# Designing a minibinder against a Janthinobacterium four helix bundle protein

The target is a four helix bundle protein from Janthinobacterium sp. TND4EL3.

Target sequence: MNHSEHMLTCVAEECSEVAQISLRLAQAANKALRFGLHDGYPDTERTNRNDLVREFNDLVGALEGLQECGVELPGLFDRTAIDAKKAKILKWMEHAESLGTLLR

Starting minibinder: DDDDDDDDERETMISNMGLFISLLVDIMREHGLDDDPELIEILKEPFVRVLVENFGMSEDEAREIVESLFRQAFEEAEEDD

Computed backbone of the complex, before any changes:
């Protein structure tokens, strides 16, 4: 197996990992929506919030694995895009407060 | 009782796989390796494994789905013009 063929097998493995982790992340988000971030497993430190963070870290690890296989991911962790999203969320929260109450 | 409801998780996984298989096919074409059927069969295996492990599909069913996704990705890559 030559270098390009080996690289492609690595890419296929990492792509399948990203697909699987994306599903697990969505499942963790659904549990957090239904039961709250602090809900979790009795008598453990495991919470839905901890699960969300763990699955996100797993996703980042698989994406970095793709980069190590030679797949370019331009814009990954772009600060400008991240800041734009945060600003949009803040505007939505301010709008919701103005509709619900002027008092805090 | 029988229903036609799709498993939303299964449909989401298959749709996500399609995106990544399209990426993989693009890379195969960049390297001139998109016409090697033995290589293509090797590259399908991780995706087949995910479907079997997460949804309990038979290997034959999972392979048919993955083959369909590869075929769609190759067709889409050719339709770019």
């Amino acid at each position: 197996m030559n270098h390009s063929e080996h690289m492609l097998t690595c890419v296929a493995e990492e792509c399948s990992e990203v697909a699987q982790i994306s599903l697990r992340l969505a499942q963790a988000a659904n549990k957090a929506l239904r039961f709250g971030l602090h809900d979790g497993y009795p008598d453990t430190e495991r919470t839905n919030r901890n699960d969300l963070v763990r699955e996100f870290n797993d996703l980042v690890g698989a994406l970095e694995g793709l980069q190590e296989c030679g797949v370019e991911l331009p814009g990954l962790f772009d600060r400008t895009a991240i800041d734009a999203k945060k600003a949009k969320i803040l505007k939505w929260m301010e709008h919701a407060e103005s509709l619900g109450t002027l008092l805090r | 009782d029988d229903d036609d409801d799709d498993d939303d998780e299964r449909e989401t996984m298959i749709s996500n796989m399609g995106l990544f298989i399209s990426l993989l096919v693009d890379i195969m074409r960049e390297h001139g390796l998109d016409d090697d059927p033995e290589l293509i069969e090797i590259l399908k295996e991780p995706f087949v494994r995910v479907l079997v492990e997460n949804f309990g599909m038979s290997e034959d069913e999972a392979r048919e789905i993955v083959e369909s996704l590869f075929r769609q990705a190759f067709e889409e890559a050719e339709e770019d013009d």

Every structure and binding effect described here comes from computation, not experiment.

## Across from target Q20, Q27 and E5

V50, in binder helix 2, rests against target S16 and Q20. Does V50A leave predicted binding intact? Yes, and it improves it, becoming the current lead. Alanine touches only Q20, while new hydrogen bonds join the binder's P46 backbone to target S16 and binder N54 to target Q20. The smaller side chain probably lets the helix settle closer.

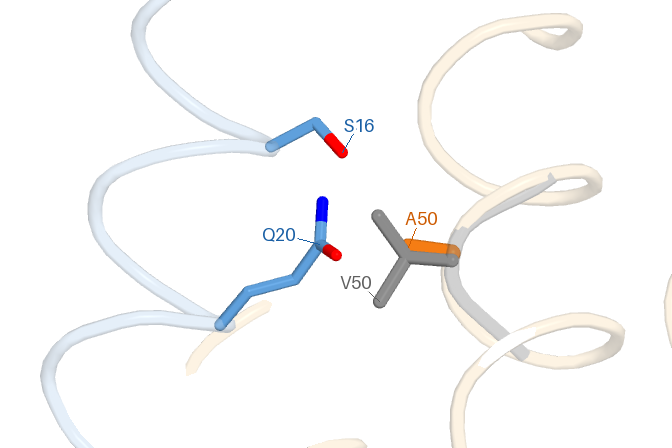
V50A beside target S16 and Q20, with the old side chain gray, the new one orange and target residues blue. Only one of the repeated predictions is pictured each time, with dashes for its possible hydrogen bonds; only those that persist from model to model count as bonds in the text.

E9, in binder helix 1, touches target L23 and Q27 and hydrogen-bonds to the latter. How does E9D affect predicted affinity? It increases, and this variant takes over as the current lead. Aspartate keeps the L23 contact and the Q27 bond, and binder N16 gains a hydrogen bond to the backbone of target A19. A shorter polar side chain may allow a snugger fit.

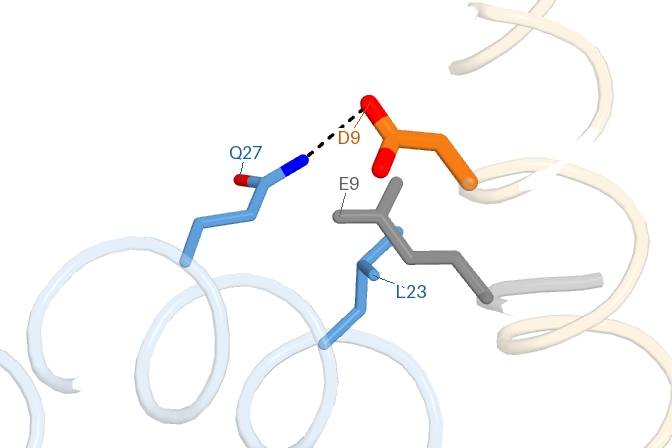
E9D with target L23 and Q27.

The binder's loop residue D36 lies near the like charge of target E5. Is D36N predicted to bind worse than the current lead? No, it is equivalent, and the lead stands. Asparagine replaces the repulsion with a hydrogen bond to E5, but water may blunt both interactions.

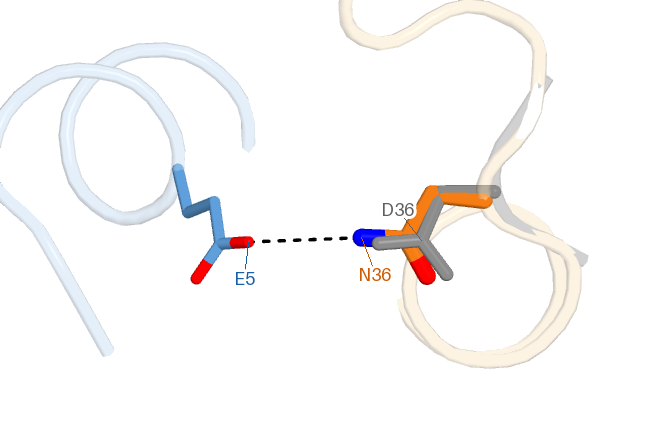
D36N with target E5.

## The center of the interface

N54, in binder helix 2, hydrogen-bonds to target Q20. Is N54V a predicted gain, a loss or neutral? A loss, so N54 stays. Valine touches Q20 but cannot hydrogen-bond through its side chain, and binder N16 loses its bond to target A19. The amide pairing likely helps hold both helices in place.

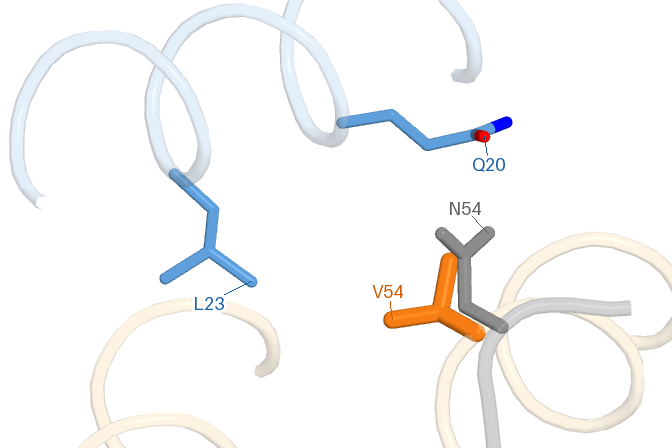
N54V with target Q20 and L23.

P46, in binder helix 2, sits against target A12 and E13, its backbone bonded to target S16. Is any binding benefit expected from P46G? None: it is a severe liability and is discarded. The variant cannot be placed reliably on the target, so its contacts are unknown. Glycine removes the ring's packing surface and frees the backbone, either of which could be responsible.

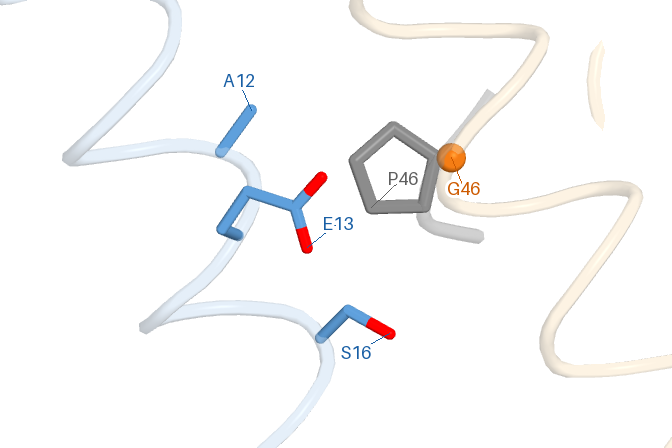
P46G laid onto the earlier design's pose, with target A12, E13 and S16.

Binder A50 touches target Q20. Does predicted binding survive A50F? No, it is greatly impaired, and alanine remains. No trustworthy binding arrangement emerges. Since alanine also beats valine, the likely explanation is a tight gap where a large ring holds the helices apart.

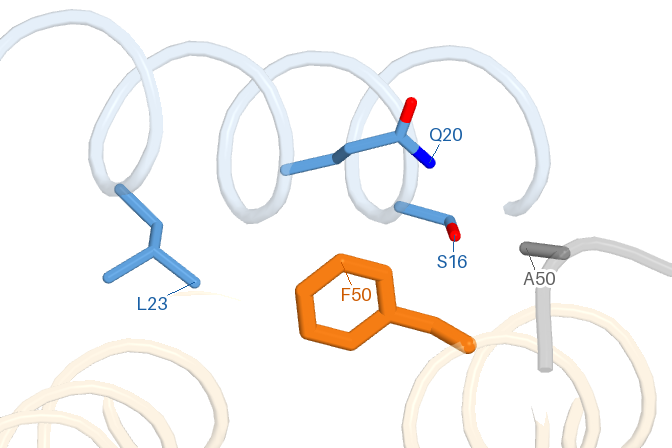
A50F with target S16, Q20 and L23.

F20, in binder helix 1, lies against target C15, V18 and A19. What does F20Y do to modelled affinity? It decreases, and the substitution is dropped. Tyrosine keeps those contacts and hydrogen-bonds to target S22, but binder N16 loses its bond to target A19. Accommodating the hydroxyl may nudge the helix out of position.

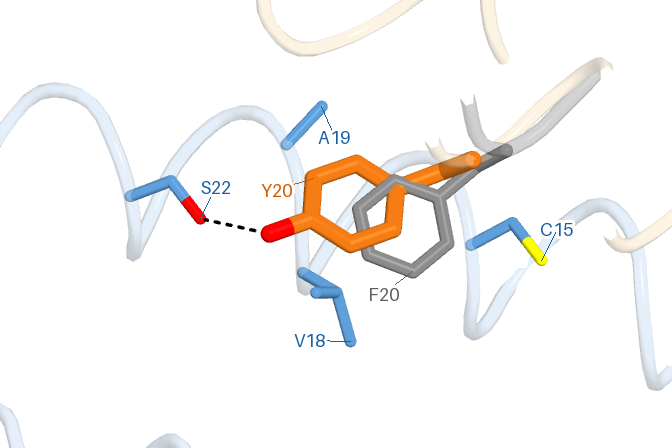
F20Y with target C15, V18, A19 and S22.

Binder N54 still holds its hydrogen bond to target Q20. Is N54S expected to bind worse than the current lead? Yes, so asparagine is retained. Serine hardly reaches Q20, binder N16 loses its hold on target A19, and the bond from binder P46 to target S16 disappears. Taken with valine, this suggests the position needs both polarity and reach.

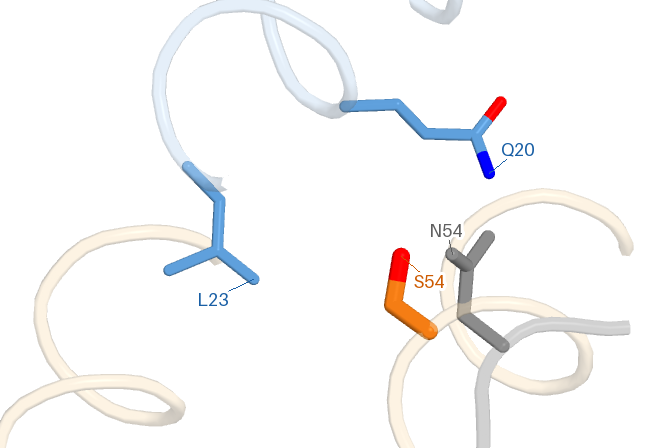
N54S with target Q20 and L23.

## Along helix 1 and into helix 2

M28, in binder helix 1, meets target L8. Does M28I count as a gain, a loss or neutral for predicted binding? Neutral, and it is not adopted. Isoleucine still meets L8, though binder L33 loses touch with target E5. Either hydrophobic shape appears adequate.

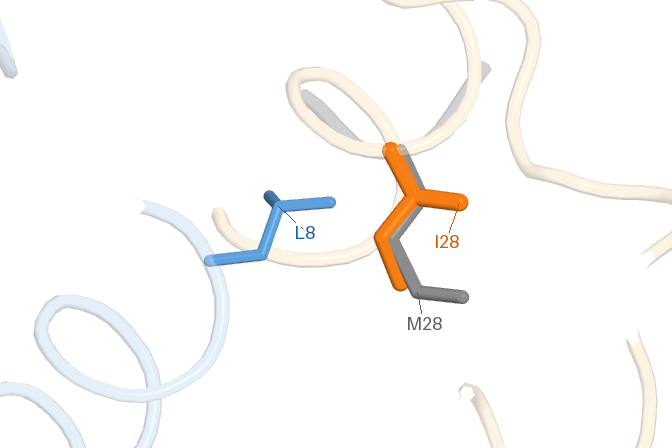
M28I with target L8.

Binder D9 touches target L23 and hydrogen-bonds to target Q27. Does D9N bring a predicted benefit? No benefit and no harm, so D9 stays. Asparagine preserves both interactions, suggesting that aspartate's advantage over glutamate lies in its length and that the charge is dispensable.

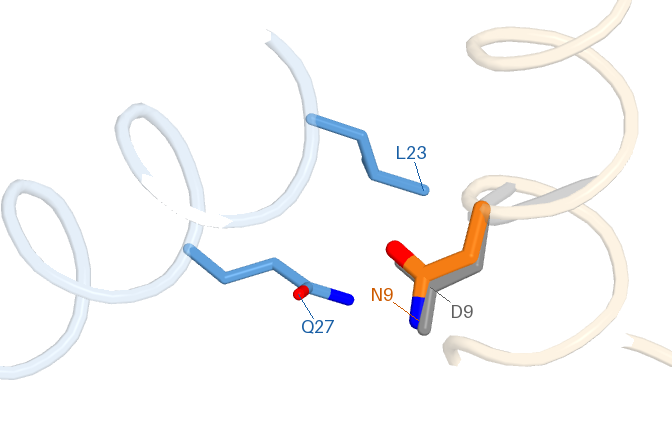
D9N with target L23 and Q27.

The binder's own L23, in helix 1, only grazes target C15 and V71. Does L23I preserve modelled binding? Yes, it is essentially untouched, and the current lead is unchanged. Isoleucine makes no consistent target contact, so those glancing touches probably contribute little.

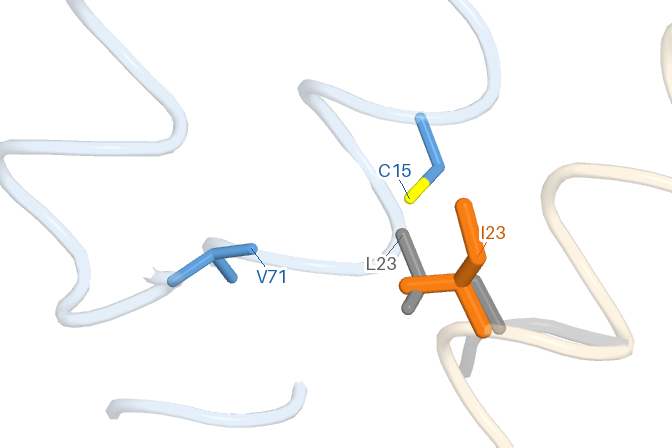
Binder L23I with target C15 and V71.

L39, in binder helix 2, leans on target E5. How does predicted affinity respond to L39R? It decreases, and leucine is kept. Arginine retains the contact and forms a salt bridge with E5, but binder L43 loses contact with target T9. An exposed ion pair may not repay the disturbance to neighboring packing.

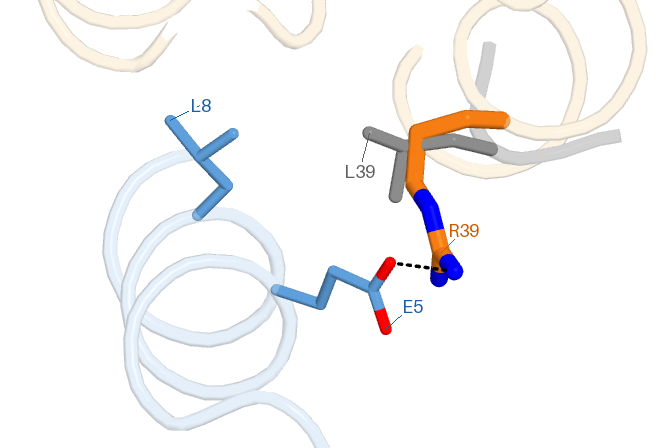
L39R with target E5 and L8.

## The hydrophobic face and the periphery

Binder F20 covers target C15, V18 and A19. Is F20M predicted to bind worse than the current lead? No, it is better and becomes the new lead. Methionine touches C15 and V18 but gives up A19, so the contacts alone do not explain the gain. A flexible hydrophobic chain may fit this patch more comfortably than either aromatic ring.

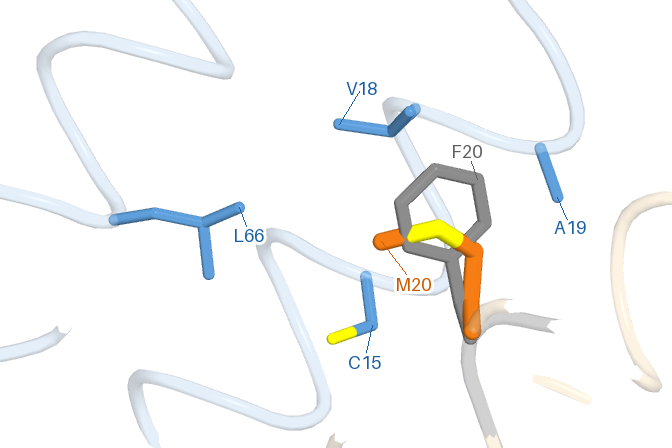
F20M with target C15, V18, A19 and L66.

Binder L23 now just brushes target C15. Is L23F a modelled gain, a loss or neutral? Neutral, so leucine remains. Phenylalanine makes firmer contact with target C15 and reaches V71. With isoleucine also equivalent, this position seems to have little influence whether or not it touches the target.

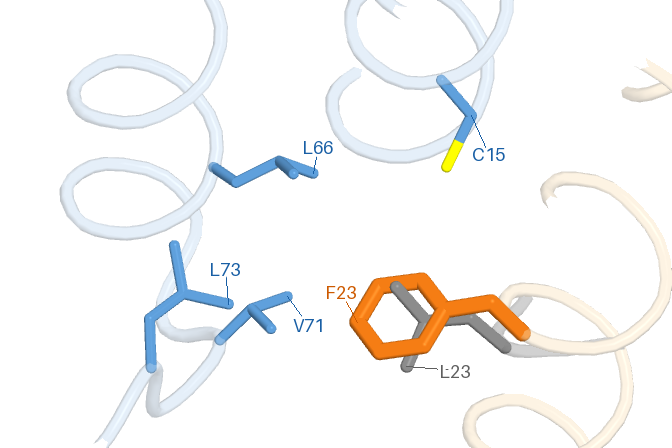
Binder L23F with target C15, L66, V71 and L73.

M13, in binder helix 1, spans target A19, Q20 and L23. Is there a predicted advantage to M13L? Neither advantage nor cost, and methionine stays. Leucine keeps A19 and Q20 while releasing target L23, which suggests that contact can be spared.

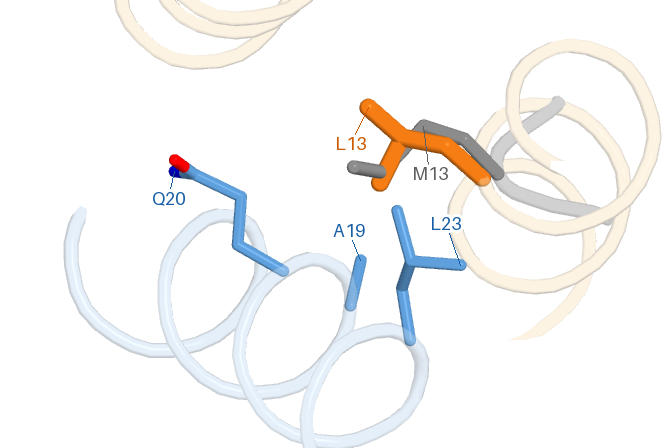
M13L with target A19, Q20 and L23.

I27, in binder helix 1, nestles against target M7, L8 and V71. Does I27L leave predicted binding intact? Yes, virtually unchanged, and the current lead stands. Leucine contacts target V11 instead, while binder H31 touches and hydrogen-bonds to target S4. The gains and losses appear to balance.

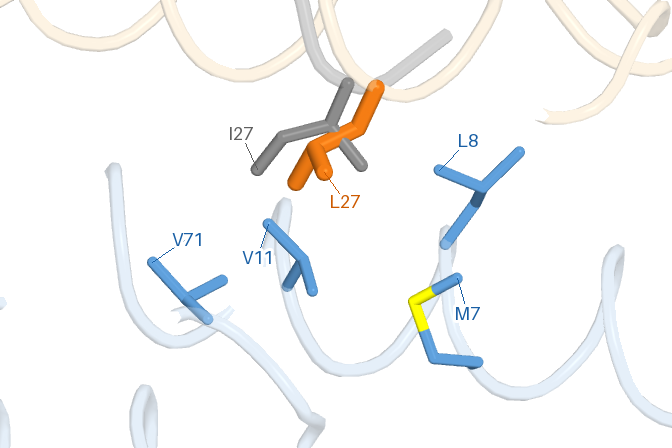
I27L with target M7, L8, V11 and V71.

D80, in binder helix 3, has no lasting contact with the target. What effect does D80N have on computed affinity? None is discernible, and it is not carried forward. Asparagine is equally uninvolved, so removing this remote charge presumably matters little.

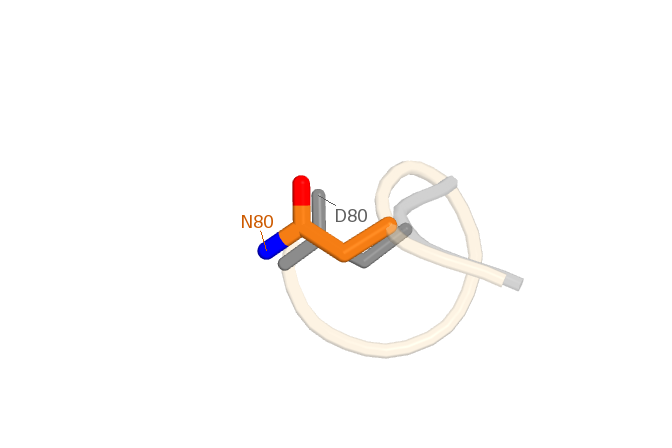
D80N, with no target residue near enough to be drawn.

Binder M13 still reaches target A19, Q20 and L23. Is M13V predicted to bind worse than the current lead? Yes, and it is set aside. Valine touches only target L23, abandoning the A19 and Q20 contacts that leucine preserves. The position probably needs enough length to reach them, and valine's branching near the backbone also suits helices less well.

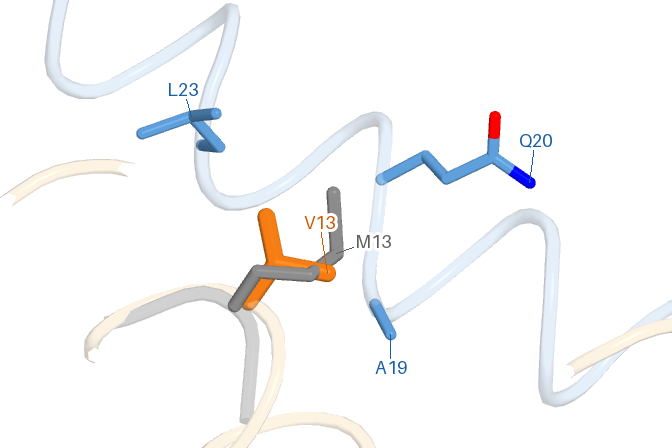
M13V with target A19, Q20 and L23.

The binder's loop residue L33 lies against target S4, E5 and L8. Is L33Y a gain, a loss or neutral in predicted binding? Neutral, so the current lead is retained. Tyrosine keeps those contacts and hydrogen-bonds to target N2, a bond at the rim that may be worth little in competition with water.

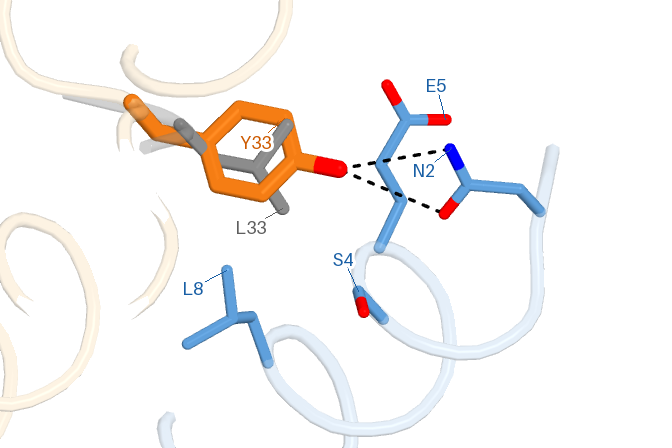
L33Y with target N2, S4, E5 and L8.

## What this target wants from a binder

The best design carries V50A+E9D+F20M and is predicted to bind far better than the starting minibinder, with a confidently modelled interface.

Final sequence: DDDDDDDDDRETMISNMGLMISLLVDIMREHGLDDDPELIEILKEPFVRALVENFGMSEDEAREIVESLFRQAFEEAEEDD

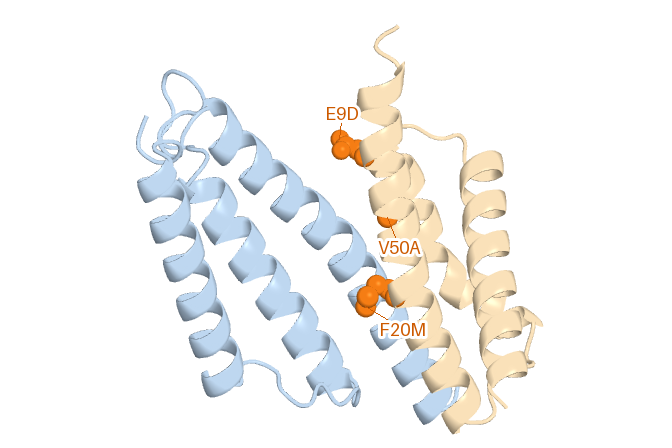
The final complex, with the target pale blue, the binder pale orange and side chains that differ from the start as orange spheres.

The predictions favor close packing of binder helices 1 and 2 along the target's first helix. In helix 2, they favor proline at 46 against target A12 and E13, a small residue at 50, and asparagine at 54 bonding to target Q20. In helix 1, they favor aspartate or asparagine at 9 for target Q27, methionine or leucine at 13 for target A19 and Q20, and methionine at 20 for target C15 and V18.

Binder L24, L43 and F47 supply further hydrophobic contact, and R49 pairs with target E13, though none is varied here. The bond from binder N16 to target A19 looks worth preserving, since several variants with weaker predicted binding lose it. Positions 23, 27, 28, 33, 36 and 80 tolerate the substitutions tried.

The predictions disfavor glycine at 46 and bulk at 50 most strongly, followed by valine at 13, valine or serine at 54, tyrosine at 20 and arginine at 39. An added hydrogen bond or salt bridge does not by itself improve predicted binding, whereas every improvement here comes from a smaller side chain at an existing contact.